Client: The target is thiosulfate sulfurtransferase from Clostridia, and the binder is a nanobody. What chemical problem does the site pose?

The target sequence: MVADVNDVRAAIGKEDAAIVDSRMPERFKGLVEPIDFKKGHIPSAVNFSWKENLKENGELKDIEEIKERFSPLKGKKDIIIYCGSGIDATFNFFTLDELGIKARVYIGSFSDWITYEDNEVIVEVC

The starting nanobody: QVQLQESGGGLVQPGGSLRLSCAASGDFLLISKMGWYRQAPGHQRELVAVKTFLGLTTYTESVKGRFTISRDNARKMVYLQMNSLKPEDTAVYYCNAKVYGISPGSMDEYYYWGQGTQVTVSS

Structure prediction before any mutation:
């Protein structure tokens, strides 16, 4: 259920792997960073914010809509989920597990990733 | 620590109805499953009904069509509507929750149980 920083490094650039950023799009893009000392996201990461599974009133969207949203992750041999705090990654993990999609959680997440000198971060070009 | 508090048990006549409630409180990230088990005297505890976070339900065969589980994720509540009660439904009903906790370097599964609420169906 758990991945470390080396597992994440090994997954970068692999077509049959996915690195899933569970944070809000603004943090993923590097537009807003209220917590960490670097902004952006892990190379090769795709953004699947847990809050986008919610309707505006805070209720869960229909399960079929949620399945469709996560359909690009089906068939991946290695799925590693991360966030900033660990909570959003946990929600995505439980969602994928219930959908029958195996994944692991990088618990140290972005905050740990940025403590390594050789680890790059990606920022969206404005 | 998660705490589960059941309510709604009691004595009813055959054919009657009861609604059980269970409230979860405490420190947790997500309750992945909430549900009900029951134990009659001299028997092992058995699954009655469970509902997952995404809304998938499972019922033991003997209660299908008579019992309905519902869940309010925002309020951390699970309910069991029991209709057409039979003497064989007499048992202590336990609320159960499966939760995940995160600690440095790990993610662990935890199972919590309520104290139980008695349901008695007798003429």
């Amino acid at each position: 259920m758990v991945a470390d920083v080396n597992d994440v490094r090994a997954a970068i650039g692999k077509e049959d792997a996915a690195i899933v950023d569970s944070r809000m799009p603004e943090r993923f893009k590097g537009l807003v960073e209220p917590i960490d000392f670097k902004k952006g996201h892990i190379p090769s990461a795709v953004n699947f914010s847990w809050k986008e599974n919610l309707k505006e009133n805070g209720e869960l969207k229909d399960i079929e809509e949620i399945k469709e949203r996560f359909s690009p992750l089906k068939g991946k041999k290695d799925i590693i989920i991360y966030c900033g705090s660990g909570i959003d990654a946990t929600f995505n993990f439980f969602t994928l597990d219930e959908l029958g999609i195996k994944a692991r959680v990088y618990i140290g997440s972005f905050s740990d990733w940025i403590t390594y000198e050789d680890n790059e971060v990606i920022v969206e070009v404005c | 620590q998660v705490q589960l508090q059941e309510s709604g048990g009691g004595l009813v006549q055959p054919g009657g109805s009861l609604r059980l409630s269970c409230a979860a409180s405490g420190d947790f990230l997500l309750i992945s499953k909430m549900g009900w088990y029951r134990q009659a005297p001299g028997h092992q505890r058995e699954l009655v009904a469970v509902k997952t976070f995404l809304g998938l339900t499972t019922y033991t065969e003997s209660v299908k069509g008579r019992f309905t589980i519902s869940r309010d994720n925002a309020r951390k509540m699970v309910y069991l509507q029991m209709n057409s009660l039979k003497p064989e439904d007499t048992a202590v009903y336990y609320c159960n929750a499966k939760v995940y906790g995160i600690s440095p370097g790990s993610m662990d599964e935890y199972y919590y149980w309520g104290q139980g609420t008695q349901v008695t169906v007798s003429s």

Consultant: The site is largely helical and rich in aliphatic and aromatic side chains, with a few polar groups among them. A binder must cover greasy surface while compensating any polar group it takes away from water. All structures and binding outcomes here are computed predictions, with none measured in a laboratory. Numbering runs sequentially along each chain, without an antibody scheme.

Client: What does L29T in CDR1 do?

Consultant: It gives a better predicted binder and becomes the reference, the best design so far, on which further substitutions are made. The starting nanobody has no reliable placement, whereas this one settles with Thr29 against target Ile87. A small, partly polar side chain may fit there more easily than leucine.

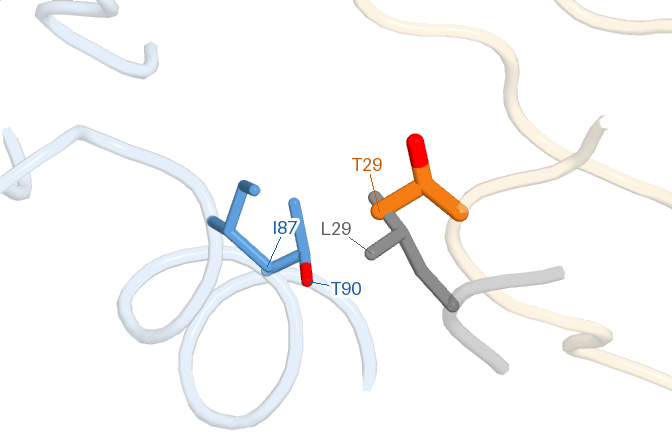
L29T beside target Ile87 and Thr90, with the old side chain in gray, the new in orange and target residues in blue. Only one of the repeated predictions is pictured each time, with dashes for its possible hydrogen bonds; the text goes by what most predictions agree on, which may be fewer bonds.

Client: And I102F+Y110D, both in CDR3?

Consultant: That design ranks lower. In the reference, binder Ile102 rests on target Thr90 and Ile107, while binder Tyr110 has no consistent partner. With both replaced, the binding geometry becomes uncertain, and this design alone cannot apportion the blame.

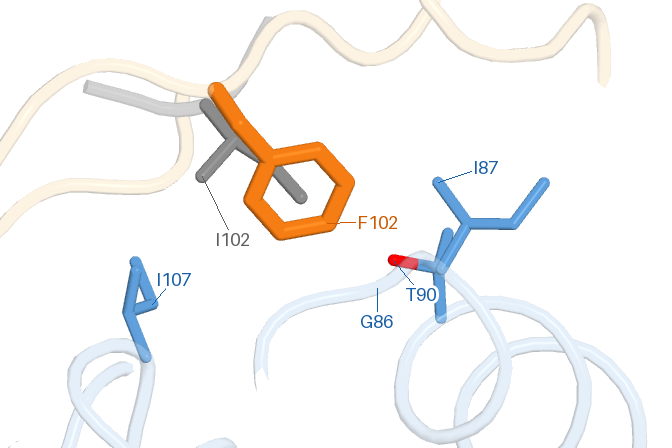
I102F with target Gly86, Ile87, Thr90 and Ile107.

Client: How about L30I+T52L, in CDR1 and CDR2?

Consultant: The calculation disfavors it and finds no dependable pose. Binder Leu30 normally lies against target Thr90, Phe91 and Phe94, and binder Thr52 hydrogen-bonds to target Glu98. A leucine side chain cannot make that bond, and isoleucine branches closer to the backbone, so either change could be responsible.

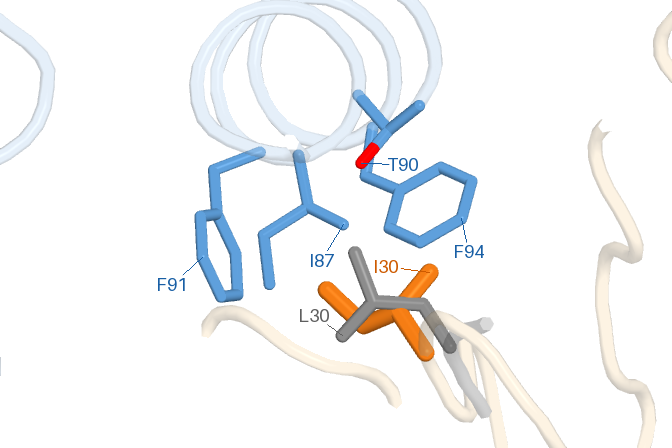
L30I with target Ile87, Thr90, Phe91 and Phe94.

Client: What about I102F alone?

Consultant: It is predicted to be deleterious. The isoleucine's packing against target Thr90 and Ile107 gives way to an unresolved placement, even with binder Tyr110 intact. In this background, the larger, rigid ring seems hard to accommodate.

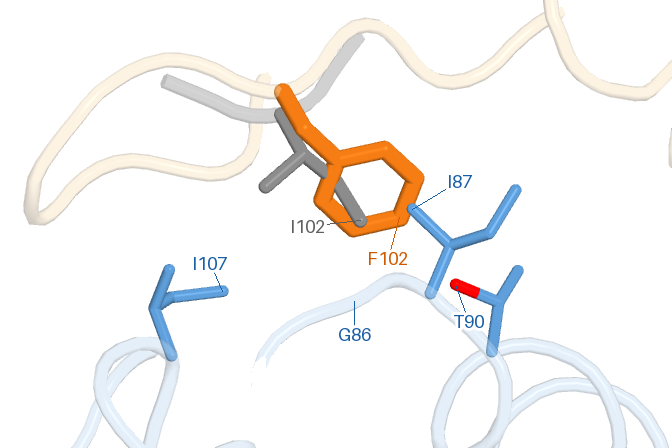
I102F near target Gly86, Ile87, Thr90 and Ile107.

Client: How does L30M+T52N+L54Y fare?

Consultant: It is a poorer predicted binder, with no trustworthy pose. Leu54 in CDR2 ordinarily nestles among target Leu60, Ile63, Thr95 and Glu98, its backbone bonding to the glutamate. Tyrosine may be too bulky there, but the aromatic contacts of binder Leu30 and the hydrogen bond of Thr52 are put at risk too.

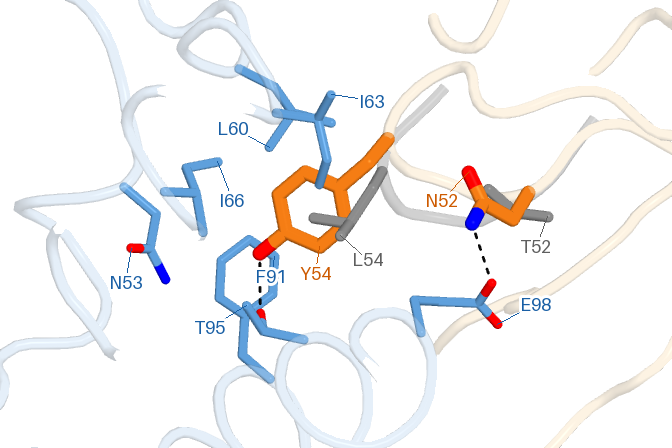
L54Y and T52N amid target residues including Leu60, Ile63, Thr95 and Glu98.

Client: What happens with L56Q in CDR2?

Consultant: It is predicted to be neutral, so the reference still carries only L29T. Glutamine leans on target Ile63 as leucine does, suggesting that its methylene groups suffice for this contact.

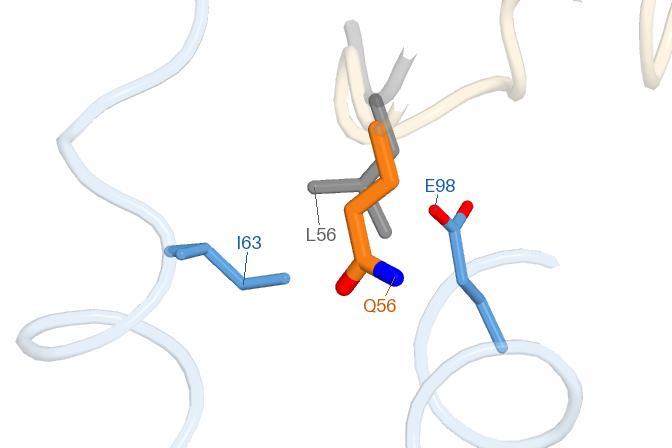
L56Q with target Ile63 and Glu98.

Client: And T29L+Y100F+Y110D?

Consultant: This ranks lower, and the nanobody cannot be placed with confidence. It gives up binder Thr29, the partner of target Ile87, and removes the hydroxyl from CDR3 Tyr100, which meets target Met1, Phe93 and Phe94. It also adds a charge at binder position 110. Leu29 is a plausible culprit given the starting design, but is not isolated here.

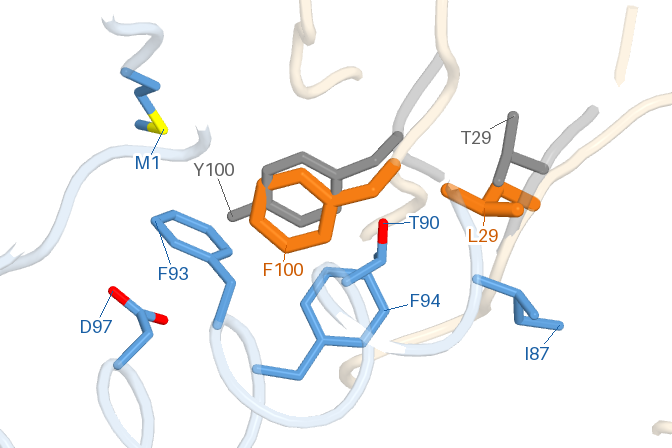
Y100F and T29L with target residues including Met1, Ile87, Phe93 and Phe94.

Client: What comes of S32T+I102F?

Consultant: The modelled interface improves, and both substitutions enter the reference. Thr32 in CDR1 keeps serine's contact with target Phe94 and adds a methyl group. Binder Phe102 only grazes target Ile87, abandoning the isoleucine's contacts. Elsewhere, binder Thr29 gains target Phe91, and binder Tyr100 and Met107 gain target Thr90. In exchange, binder Phe53 leaves target Phe91, Tyr100 leaves target Met1, and the Leu54 backbone loses its bond to target Glu98.

Since I102F alone is disfavored, Thr32 makes the difference in this pairing, perhaps by reseating the nanobody. Its effect without Phe102 is unknown.

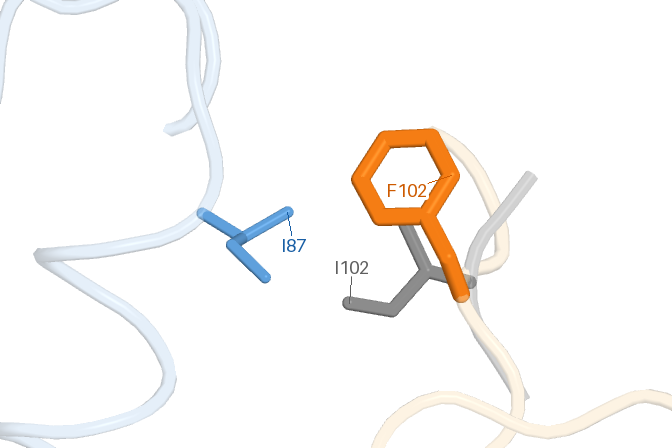
I102F near target Ile87, with the old binder superimposed on the new pose.

Client: What about Y100F+M107I+E109F in CDR3?

Consultant: That is a far poorer predicted binder, without a credible pose. Binder Met107 spans target Met1, Thr90, Phe93, Phe94 and Val105, a reach that shorter, branched isoleucine may lack. Binder Tyr100 and Glu109 also touch target Phe94, so three partners of one ring change together, and their effects cannot be separated.

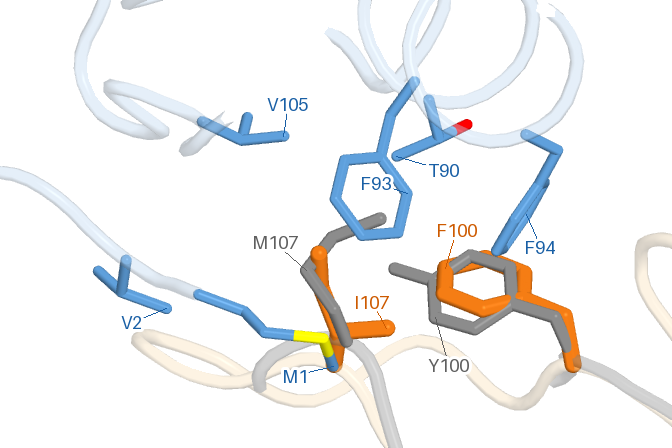
M107I and Y100F with target Met1, Val2, Thr90, Phe93, Phe94 and Val105.

Client: And G105R, in the same loop?

Consultant: It ranks far lower. Binder Gly105 skims target Val2 and Ile107, and arginine skims only Val2. Binder Thr29 also loses target Phe91, and binder Met107 loses target Thr90. The small local change does little to explain so large a drop.

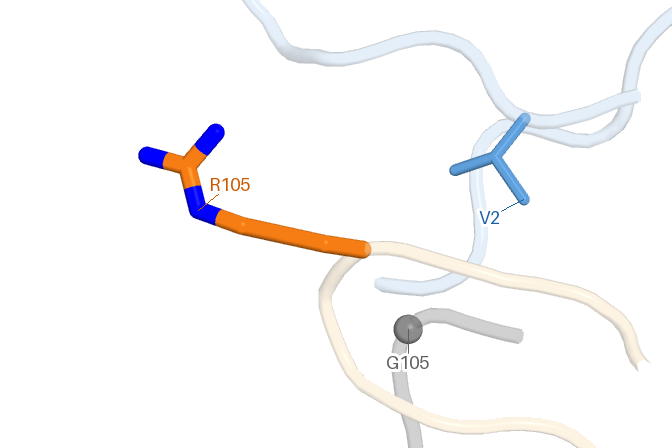
G105R near target Val2, with the old binder overlaid on the new pose.

Client: What does L56Q do on the present reference?

Consultant: Here it is predicted to be beneficial, and it is carried forward. Binder Leu56 touches target Ile63 and Glu98; glutamine keeps the Ile63 contact and hydrogen-bonds to Glu98. The bond from the binder's Leu54 backbone to that glutamate returns, although binder Phe53 leaves target Phe94. An amide suits a carboxylate, but apparently helps only when the pose lets them pair, which would explain the earlier neutral result.

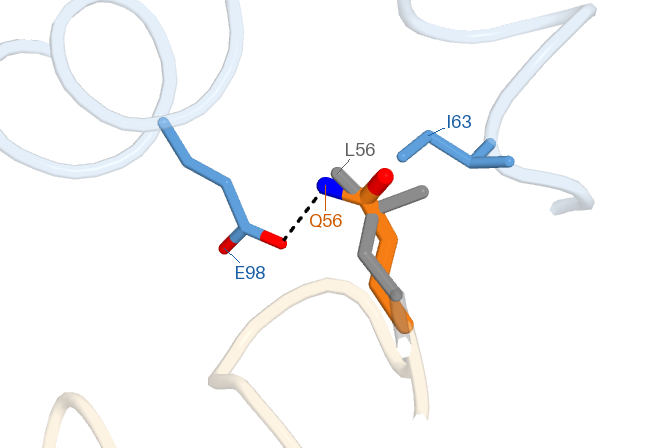
L56Q beside target Ile63 and Glu98.

Client: How does L30K+F53W compare?

Consultant: The modelled interface deteriorates sharply. Binder Leu30 sits against target Phe91 and Phe94, whereas lysine scarcely reaches Phe94. In CDR2, Trp53 trades the phenylalanine's contact with target Trp50 for Phe91 and Phe94, bonding to target Thr95 and, through its backbone, Glu98. Among other shifts, binder Gln56 loses its hydrogen bond and Met107 leaves target Phe94. The tryptophan's new contacts do not rescue the design, possibly because a charge beside the aromatic patch is costly.

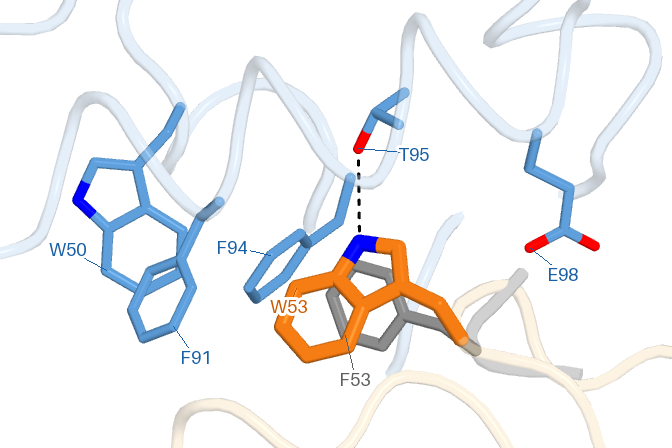
F53W with target Trp50, Phe91, Phe94, Thr95 and Glu98.

Client: What about P104S+G105R in CDR3?

Consultant: The pair is disfavored by the calculation. Old and new residues alike only brush the target, position 104 at Ile107 and position 105 at Val2 and Ile107. Contacts shift farther away: binder Phe53 moves from target Trp50 to Phe94 and Glu98, Gln56 loses its bond to Glu98, and binder Phe102 replaces Tyr100 on target Thr90. Replacing both proline and glycine may alter the loop's preferred shape.

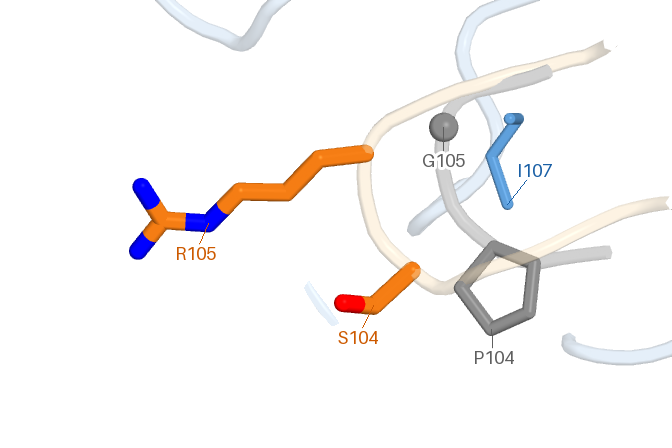
G105R and P104S near target Ile107.

Client: And G105R by itself on this reference?

Consultant: It ranks about level and is not kept. Arginine, like glycine, makes only glancing contact with target Val2 and Ile107. That implicates Ser104 in the preceding drop, at least alongside Arg105. It also shows that arginine's earlier penalty depends on context, although the two backgrounds differ only by L56Q.

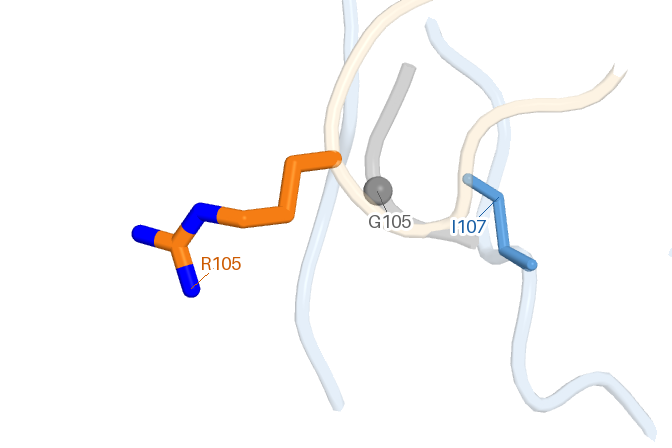
G105R beside target Ile107.

Client: What is the result of F53Y+G101T+P104S?

Consultant: It ranks higher, and all three join the reference. Binder Tyr53 lies against target Leu60 instead of Trp50. In CDR3, Thr101 has no steady partner, like the glycine before it, and Ser104 remains at the fringe of target Ile107. Yet binder Phe102, between them, now settles onto target Gly86, Ile87 and Thr90. The loop may present its ring better, but no single substitution can take the credit.

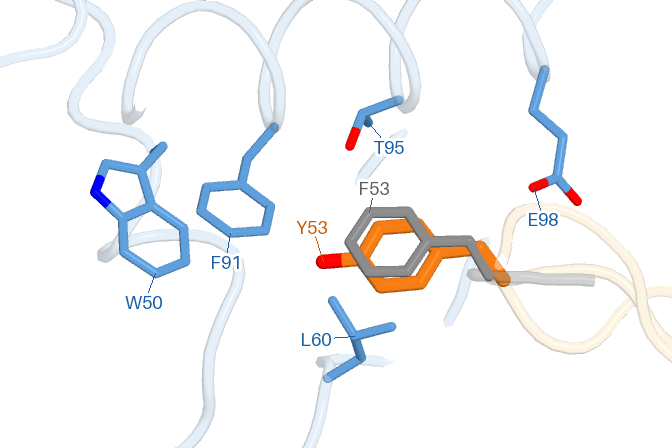
F53Y with target Trp50, Leu60, Phe91, Thr95 and Glu98.

Client: How about G55D+F102E?

Consultant: It is predicted to be strongly deleterious. Binder Glu102 retains just a faint touch on target Ile87 in place of the ring's packing. In CDR2, Gly55 lies at the edge of target Glu98, while aspartate grazes Leu60 instead. Binder Tyr53 shifts to target Phe94, Thr95 and Glu98, Gln56 loses its hydrogen bond, and Thr29 leaves target Phe91. Lost nonpolar packing and repulsion from Glu98 are both plausible causes.

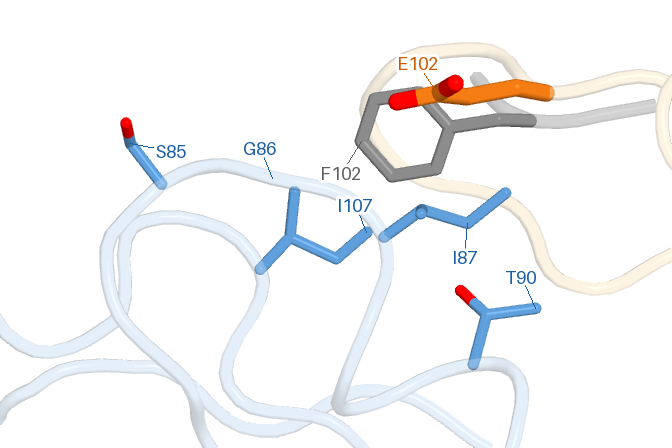
F102E with target Ser85, Gly86, Ile87, Thr90 and Ile107.

Client: And Y100H+F102Y+S104N?

Consultant: The calculation heavily disfavors it. Binder His100 keeps target Phe94 but not Thr90. Binder Tyr102 leaves the Gly86, Ile87 and Thr90 patch to lie against target Ile107 and bond to its backbone, while binder Asn104 has no stable contact. Binder Thr29 swaps target Phe91 for Thr90, Leu54 loses target Leu60, and Glu109 loses target Phe94. The new hydroxyl may draw the ring off its seat, though the other substitutions could contribute.

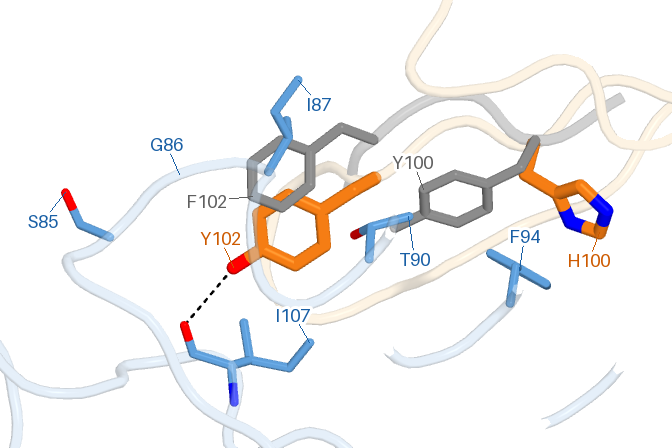
F102Y and Y100H with target residues including Gly86, Ile87, Thr90, Phe94 and Ile107.

Client: Which design is best overall?

Consultant: The one carrying L29T+S32T+F53Y+L56Q+G101T+I102F+P104S. It is a far better predicted binder than the start, with a confidently modelled interface.

Its sequence: QVQLQESGGGLVQPGGSLRLSCAASGDFTLITKMGWYRQAPGHQRELVAVKTYLGQTTYTESVKGRFTISRDNARKMVYLQMNSLKPEDTAVYYCNAKVYTFSSGSMDEYYYWGQGTQVTVSS

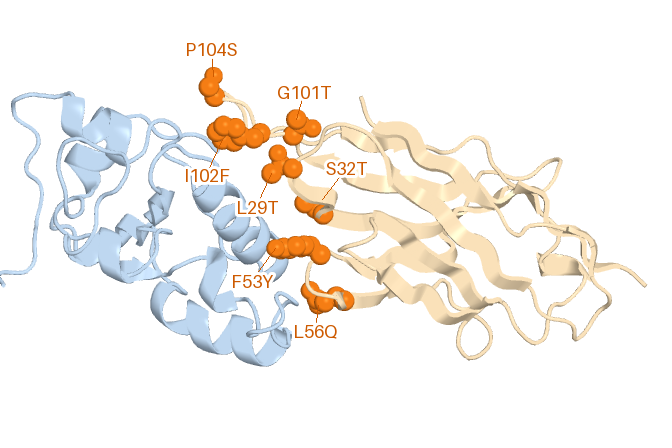
The whole final complex, with the target in pale blue, the binder in pale orange and side chains that differ from the start as orange spheres.

Client: What does this target want from a binder?

Consultant: The predictions favor compact, uncharged CDR1 side chains over target Ile87, Phe91 and Phe94, namely Thr29, Leu30 and Thr32. In CDR2, they favor Leu54 among target Leu60, Ile63 and Leu99, with aromatic Tyr53 alongside, and hydrogen bonds to target Glu98 from binder Thr52, Gln56 and the Leu54 backbone. In CDR3, they favor Tyr100 and flexible Met107 around target Thr90 and Phe94, with Glu109 also against that ring. Binder Phe102 suits the patch around target Ile87, but is favored only in designs that also have Thr32.

They disfavor designs that put charges at binder positions 30, 55 or 102, or replace Thr52, Leu54, Tyr100 or Met107, although that evidence comes from combined substitutions. Arginine at binder position 105 is neutral at best. A new hydrogen bond appears worth having only when the surrounding nonpolar packing is largely preserved.